A phenylalanine lay on a strand of Peptidase M15 from Prevotella ruminicola, with charged lysines on one side and a largely nonpolar patch on the other. Together with a neighbouring helix, this surface formed the site for a nanobody. All structures and outcomes described here were computed, and none was measured in an experiment.

Target sequence: MWLEVLRKRYNERYGHAEPVVINSGYRSPQLNRKVGGEPTSNHLTGCAADIRVYGKEQLLRYATILLDYADETHQDFDELLMEKNRHNKPWLHFAVRPQGNRRKTDFMVV

Starting nanobody sequence: QVQLVESGGGLVQAGGSLRLSCAASGSVNPIFVEGWYRQAPGKQRELVAAIFKDLRTEYADSVKGRFTLSRDNAKNTVYLQMNSLKPEDTAVYYCNVLGSRTYWGQGTQVTVSS

In silico complex, binder last:
Amino acid sequence: MWLEVLRKRYNERYGHAEPVVINSGYRSPQLNRKVGGEPTSNHLTGCAADIRVYGKEQLLRYATILLDYADETHQDFDELLMEKNRHNKPWLHFAVRPQGNRRKTDFMVV
Amino acid sequence: QVQLVESGGGLVQAGGSLRLSCAASGSVNPIFVEGWYRQAPGKQRELVAAIFKDLRTEYADSVKGRFTLSRDNAKNTVYLQMNSLKPEDTAVYYCNVLGSRTYWGQGTQVTVSS
Repeated sequence: MWLEVLRKRYNERYGHAEPVVINSGYRSPQLNRKVGGEPTSNHLTGCAADIRVYGKEQLLRYATILLDYADETHQDFDELLMEKNRHNKPWLHFAVRPQGNRRKTDFMVV
Repeated sequence: QVQLVESGGGLVQAGGSLRLSCAASGSVNPIFVEGWYRQAPGKQRELVAAIFKDLRTEYADSVKGRFTLSRDNAKNTVYLQMNSLKPEDTAVYYCNVLGSRTYWGQGTQVTVSS
């Protein structure tokens, strides 16, 4: 639901016909440890997606769409994290749980 | 809660300049991104310029070299200096703060006549 809204609104607003590309979704406990993920990661339960972005401009466009949708619909997400690696390559981590959503946001190096 | 107040909009001739201000007030929360969006009649709201927590800036291609984003930390105010304005810059300009929530100003009208 949320990712379909993201895809549709991004393409309408910015004149694209592109998919939203997920670089990482569910992670097994073994894979999660291998990539340095938290023991309580939303990836372990399939509640998270690491969404590919081309640069910080697309990162902001995606984040804004998801935040506006949450506010418009009075819904909570669990995590919306603007993440980057040491080489300044960004992605958007977005997570929604069945219950206990925190609306946690941050901008961080992972 | 953060409240955002925009000012500085108006009517200007093509080639002219305006400076938009966005004063933020309210509780101090982590702020990750501050910036400006604009919405022309019949169009979607689009990113104009933003500054991230790491102080890096991003500009829409259509405004690069003409618009400059700056911040006055003492006044908790973000400025958008708009030079070499074109009629296609005509829009309502909204200040935006992204933190634990998204905060928007009420908007300020910029009209560029030919």

Residues were numbered sequentially along each chain, without an antibody numbering scheme. Each round edited the template, meaning the best design so far, and was judged against it. Edited positions always belonged to the nanobody.

Round 1 combined V to I at position 33, D to F at 54, G to D at 99 and R to G at 101. V33 had rested on the target's L60 and M82, while D54 had formed salt bridges with its K56 and K84 and touched F107. The backbone of G99 had hydrogen-bonded to target T105, and R101 had lain near the like charge of target R103. Predicted binding was weaker. No reliable pose emerged, so the loss could not be traced to any one edit.

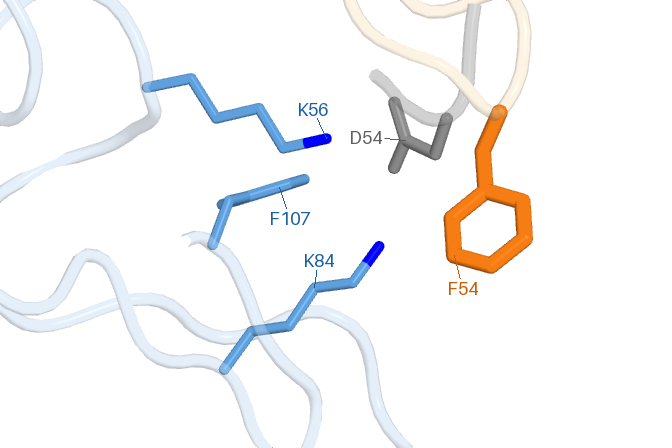
D to F at position 54, laid onto the template's pose near target K56, K84 and F107, with the old side chain gray, the new one orange and target residues blue. Throughout, dashed lines are the polar contacts of just the one model drawn; the description keeps to bonds found in a majority of the models.

Round 2 changed F to R at position 52 in CDR2, where the ring had packed against the target's K56, L60 and F107. The variant was a poorer predicted binder, and its placement was uncertain. Arginine probably suited neither the nonpolar neighbours nor the positive lysine.

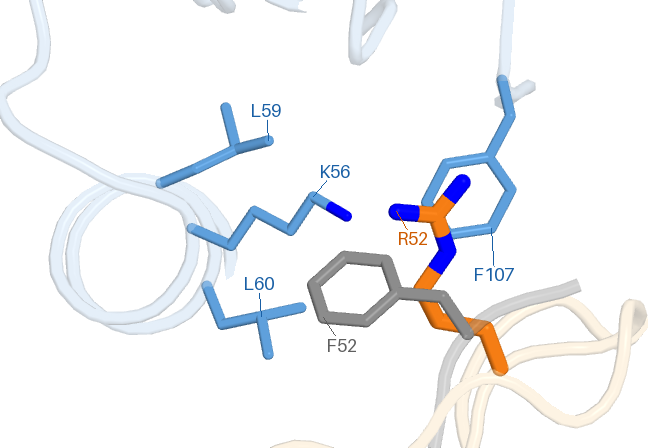
F to R at position 52, with target K56, L59, L60 and F107.

Round 3 changed D to V at position 54, the aspartate that paired with the target's K56 and K84 beside F107. The edit was predicted to be harmful, and no dependable pose was found. Valine could not form salt bridges, which may have mattered in this template.

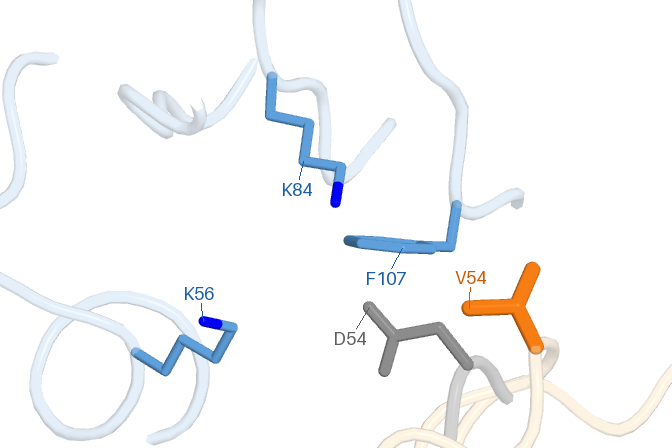
D to V at position 54, with target K56, K84 and F107.

Round 4 changed F to V at position 32 in CDR1, whose ring had lain along the target strand at T105, D106 and F107. Predicted binding was far stronger, and this design became the template. Valine kept those contacts and added target M82. In CDR3, the backbone of S100 gained a hydrogen bond to target R103, R101 gained a salt bridge with target D71, and L98 shifted from target M82 to T64. The nanobody's Y37 lost its hydrogen bond to target T64. The smaller side chain seemed to let the loops settle more closely against the target.

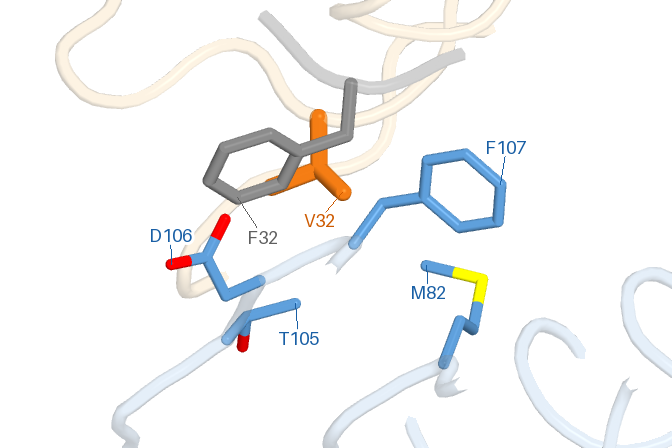
F to V at position 32, with target M82, T105, D106 and F107.

Round 5 changed L to H at position 98, which had packed against the target helix at T64 and L67. Predicted binding was weaker. Histidine retained both contacts and even hydrogen-bonded to T64, so the contacts alone did not explain the loss. Burying a polar ring in mostly nonpolar surroundings may have cost more than the bond repaid.

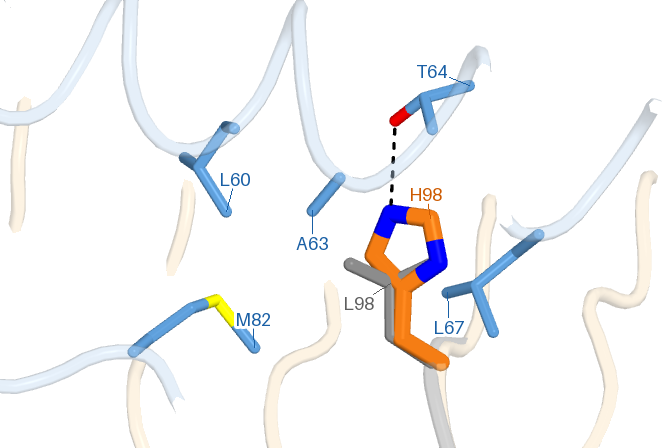
L to H at position 98, with target L60, A63, T64, L67 and M82.

Round 6 changed D to L at position 54, which in this template paired with target K84 and touched F107. The edit was predicted to be harmless, and the template was kept. Leucine made no lasting target contact, but the nanobody's E58 gained a salt bridge with target K56. That may have compensated, although both the side chain and the template differed from round 3. The aspartate was apparently dispensable in this setting.

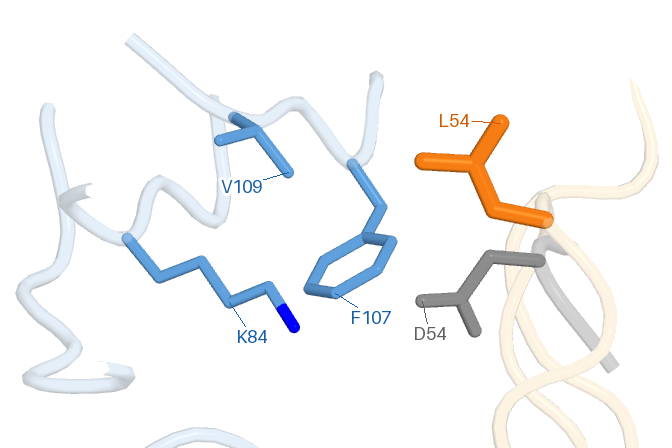
D to L at position 54, with target K84, F107 and V109.

Round 7 changed T to S at position 102 in CDR3. Threonine had touched the target's L67 and D68, with a backbone hydrogen bond to D71. Predicted binding was about the same, and the edit was not retained. Serine kept the backbone bond and exchanged the packing for a hydrogen bond to D68, which the nanobody's W104 now touched as well. The trade appeared to be even.

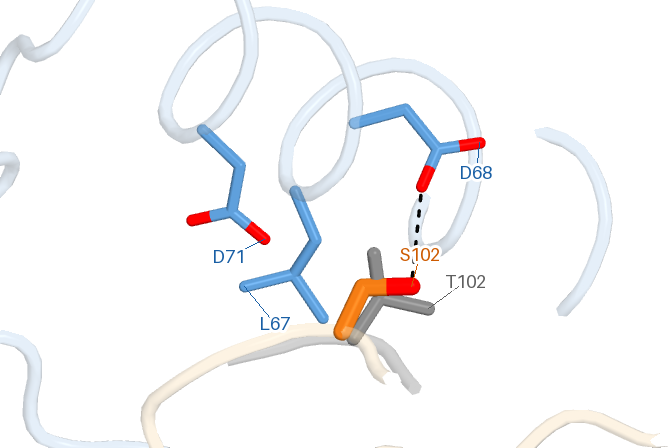
T to S at position 102, with target L67, D68 and D71.

Round 8 changed T to L at position 102, replacing the same threonine that lay against target L67 and D68 and bonded to D71. The result was a better predicted binder and became the template. Leucine preserved those contacts and reached target T64. The nanobody's L98 moved from target T64 back to M82, while its W104 lost contact with T64 and a hydrogen bond to D68. A longer nonpolar side chain probably covered this face of the helix more fully.

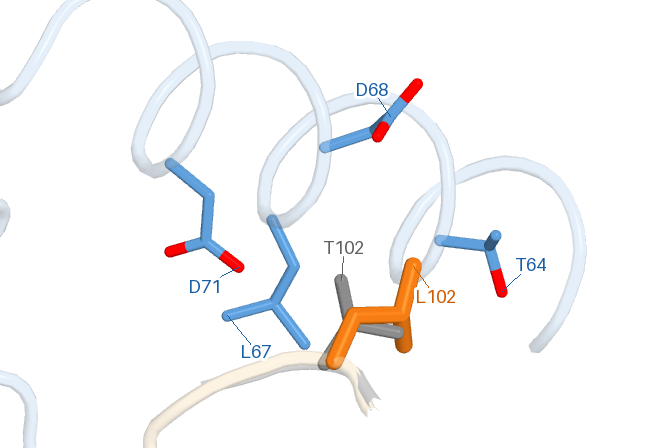
T to L at position 102, with target T64, L67, D68 and D71.

Round 9 changed E to H at position 58, which had leaned on target K56. Predicted binding was essentially unchanged, so the template stayed. Histidine leaned on the same lysine, and the nanobody's L102 lost its contact with target D68. A negative charge at position 58 seemed to contribute little here.

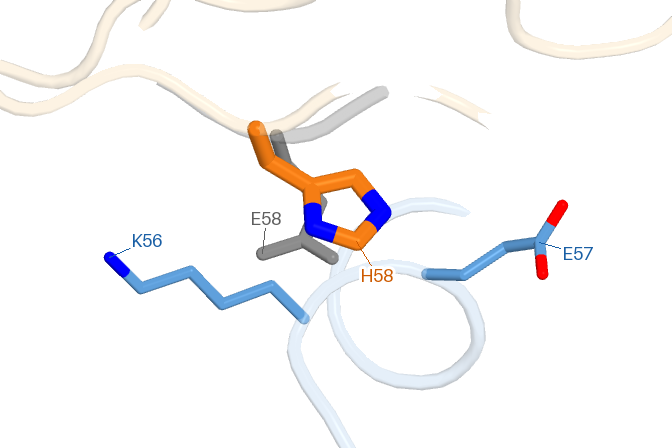
E to H at position 58, with target K56 and E57.

Round 10 changed L to E at position 102, where leucine had covered the target's T64, L67 and D68 and bonded through its backbone to D71. The variant was a far poorer predicted binder, with no trustworthy pose. Since polar serine had been tolerated here, the likely problem was a negative charge beside the target's two aspartates.

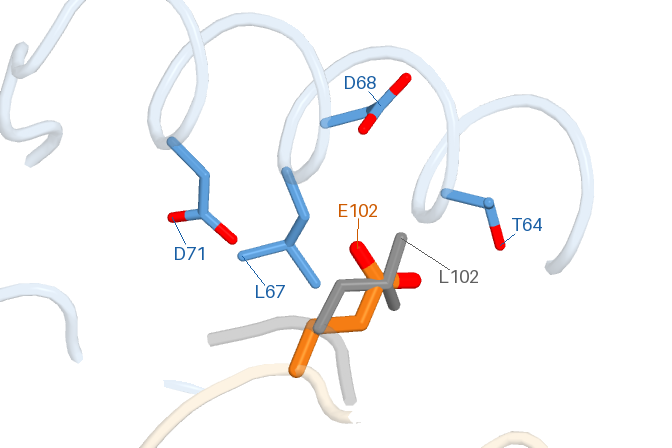
L to E at position 102, laid onto the template's pose, with target T64, L67, D68 and D71.

Round 11 combined V to W at position 33, F to W at 52, K to S at 53 and S to Y at 100. V33 had touched the target's L60 and M82, and F52 its K56 and F107. K53 had formed a salt bridge with target D106, and the backbone of S100 had bonded to target R103. Predicted binding was much weaker, and the complex could not be modelled with confidence. Crowding by three larger side chains and loss of the salt bridge were both plausible causes.

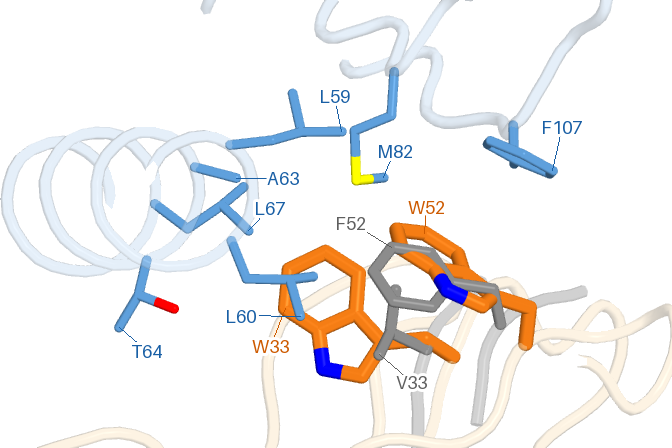
F to W at position 52 and V to W at 33, with target L59, L60, A63, T64, L67, M82 and F107.

Round 12 combined V to S at position 33, K to Y at 53, D to E at 54 and S to A at 100. The old residues had met the target at L60 and M82 (V33), D106 (K53), K84 and F107 (D54), and R103 (S100). The set was predicted to be very harmful and gave no reliable pose. Like round 11, it removed both V33 and K53, which suggested that one or both mattered without singling out either.

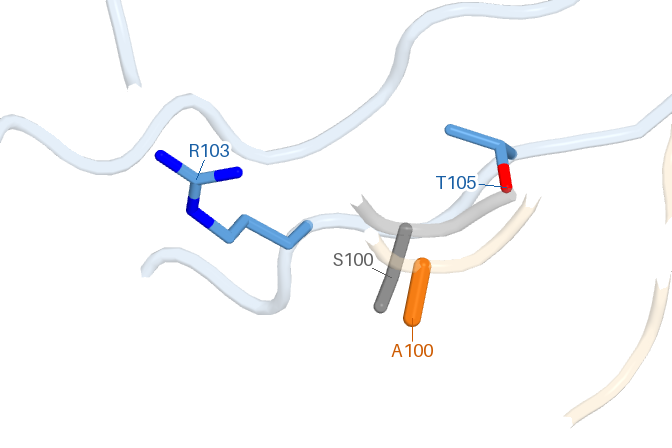
S to A at position 100, laid onto the template's pose, with target R103 and T105.

Round 13 combined P to N at position 30, R to E at 56, L to F at 98 and G to A at 99. P30 had only grazed target T105, and R56 had sat near the like charges of target K56 and K84. L98 had packed on target L67 and M82, and the backbone of G99 had bonded to T105. Predicted binding was stronger, and all four edits entered the template. E56 formed salt bridges with both target lysines, and F98 spread across the target's A63, T64, L67, L80, M82 and T105. A99 kept the backbone bond, while N30 made no stable contact. Turning repulsion into attraction and filling the hollow between helix and strands were both likely benefits, but neither was tested alone.

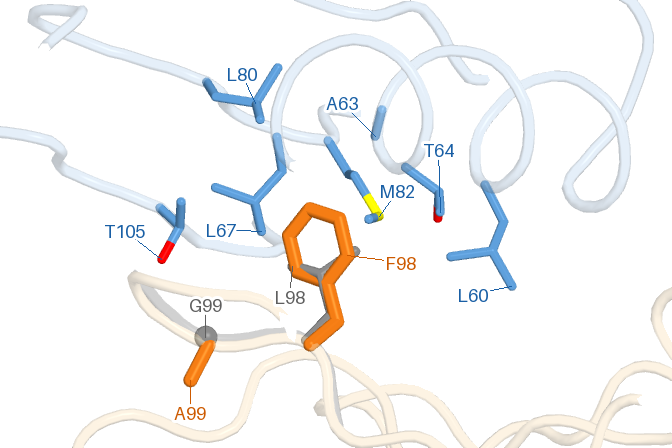
L to F at position 98 and G to A at 99, with target L60, A63, T64, L67, L80, M82 and T105.

Round 14 changed L to M at position 102, which had packed on target T64, L67 and D68 and bonded to D71. The edit was predicted to be harmless but was not carried forward. Methionine kept all these contacts except D68, and the nanobody's F98 lost touch with target T64. A nonpolar side chain of similar size appeared to serve equally well.

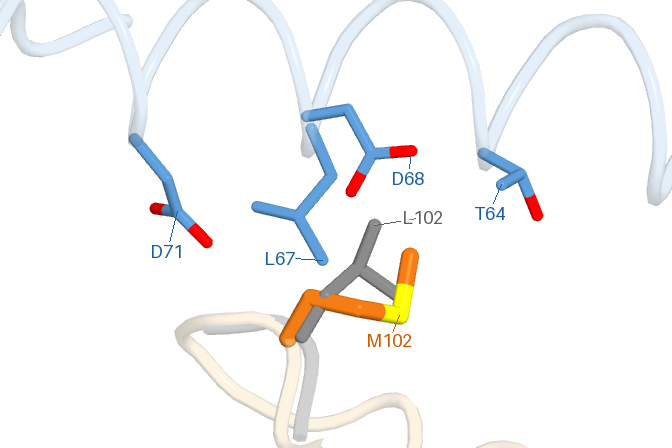
L to M at position 102, with target T64, L67, D68 and D71.

Round 15 combined A to Y at position 50, E to W at 56, R to H at 101 and L to Q at 102. A50 had scarcely reached target L60, and E56 had paired with target K56 and K84. R101 had rested on target D71, and L102 on target T64, L67 and D68. This design was a poorer predicted binder. On the target, Y50 packed on L60, W56 lay against both lysines and F107, H101 hydrogen-bonded to D71 and R103, and Q102 bonded to D68 but left T64. The nanobody's E58 replaced its D54 in pairing with target K56, and its F52 lost target L60. The new contacts perhaps failed to repay the lost charge pairs and nonpolar cover.

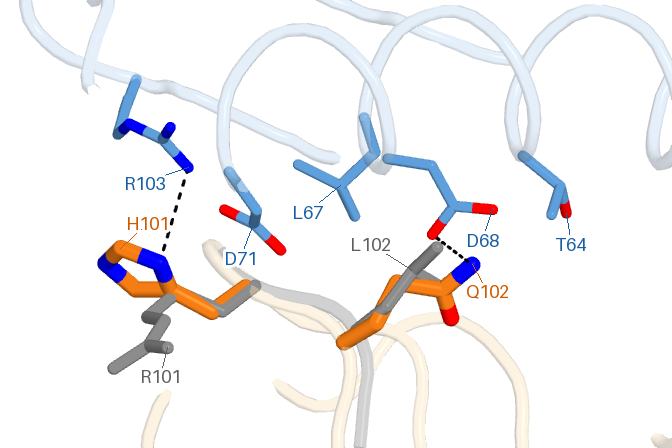
L to Q at position 102 and R to H at 101, with target T64, L67, D68, D71 and R103.

Round 16 changed S to T at position 100, whose backbone had hydrogen-bonded to target R103. Predicted binding held steady, and the template was unchanged. Threonine made the same bond, as expected for a contact that did not use the side chain.

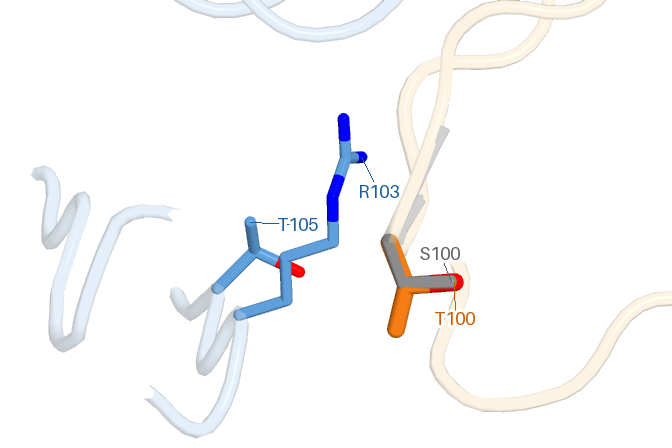
S to T at position 100, with target R103 and T105.

Round 17 combined V to M at position 32, F to Q at 52, F to L at 98 and R to G at 101. V32 had touched the target's M82 and T105 through F107, and F52 its K56, L60, M82 and F107. F98 had filled the hollow, and R101 had rested on target D71. Predicted binding was weaker. On the target, M32 exchanged F107 for L80, Q52 kept only F107, L98 reached just L60, A63 and L67, and G101 made only glancing contact. The nanobody's N30 and T57 gained backbone bonds, but A99 lost its own and D54 lost a salt bridge. Removing both aromatic rings probably thinned the nonpolar core, though the edits could not be separated.

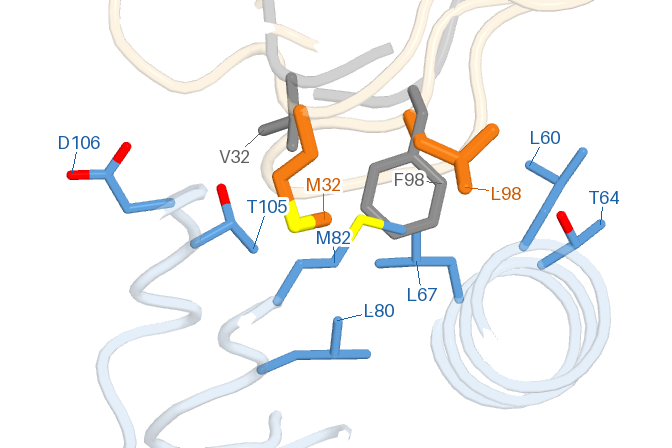
F to L at position 98 and V to M at 32, with target L60, T64, L67, L80, M82, T105 and D106.

The best design was the template from round 13, a far better predicted binder than the start, with a confidently modelled interface. It carried the edits at position 32 from round 4, position 102 from round 8, and positions 30, 56, 98 and 99 from round 13.

Final nanobody sequence: QVQLVESGGGLVQAGGSLRLSCAASGSVNNIVVEGWYRQAPGKQRELVAAIFKDLETEYADSVKGRFTLSRDNAKNTVYLQMNSLKPEDTAVYYCNVFASRLYWGQGTQVTVSS

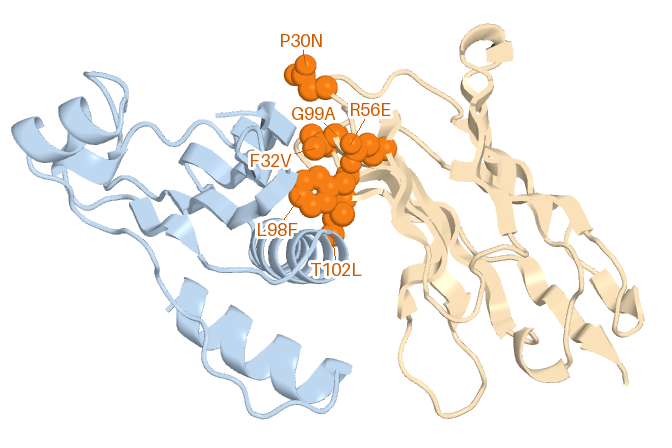
The whole final complex, with the target pale blue, the nanobody pale orange and the side chains that differ from the start as orange spheres.

The predictions favored a fitted nonpolar core over the target's L60, L67, L80, M82 and F107. On the nanobody, that meant compact valine at 32, leucine or methionine at 102, and phenylalanine rather than arginine at 52. V33 and F98 completed the core, although their support came only from grouped edits and modelled contacts.

Around the core, the favored design matched the target's charges, with K53 facing target D106 and the acidic D54 and E56 facing target K56 and K84. The need for D54 seemed to vary with context, and positions 58 and 100 tolerated the single edits tried. Backbone hydrogen bonds from positions 99, 100 and 102 held CDR3 to the target's T105, R103 and D71. The predictions disfavored a bulky ring at 32, a polar ring at 98, a positive charge at 52 and, most strongly among the harmful single edits, a negative charge at 102 beside the target's D68 and D71.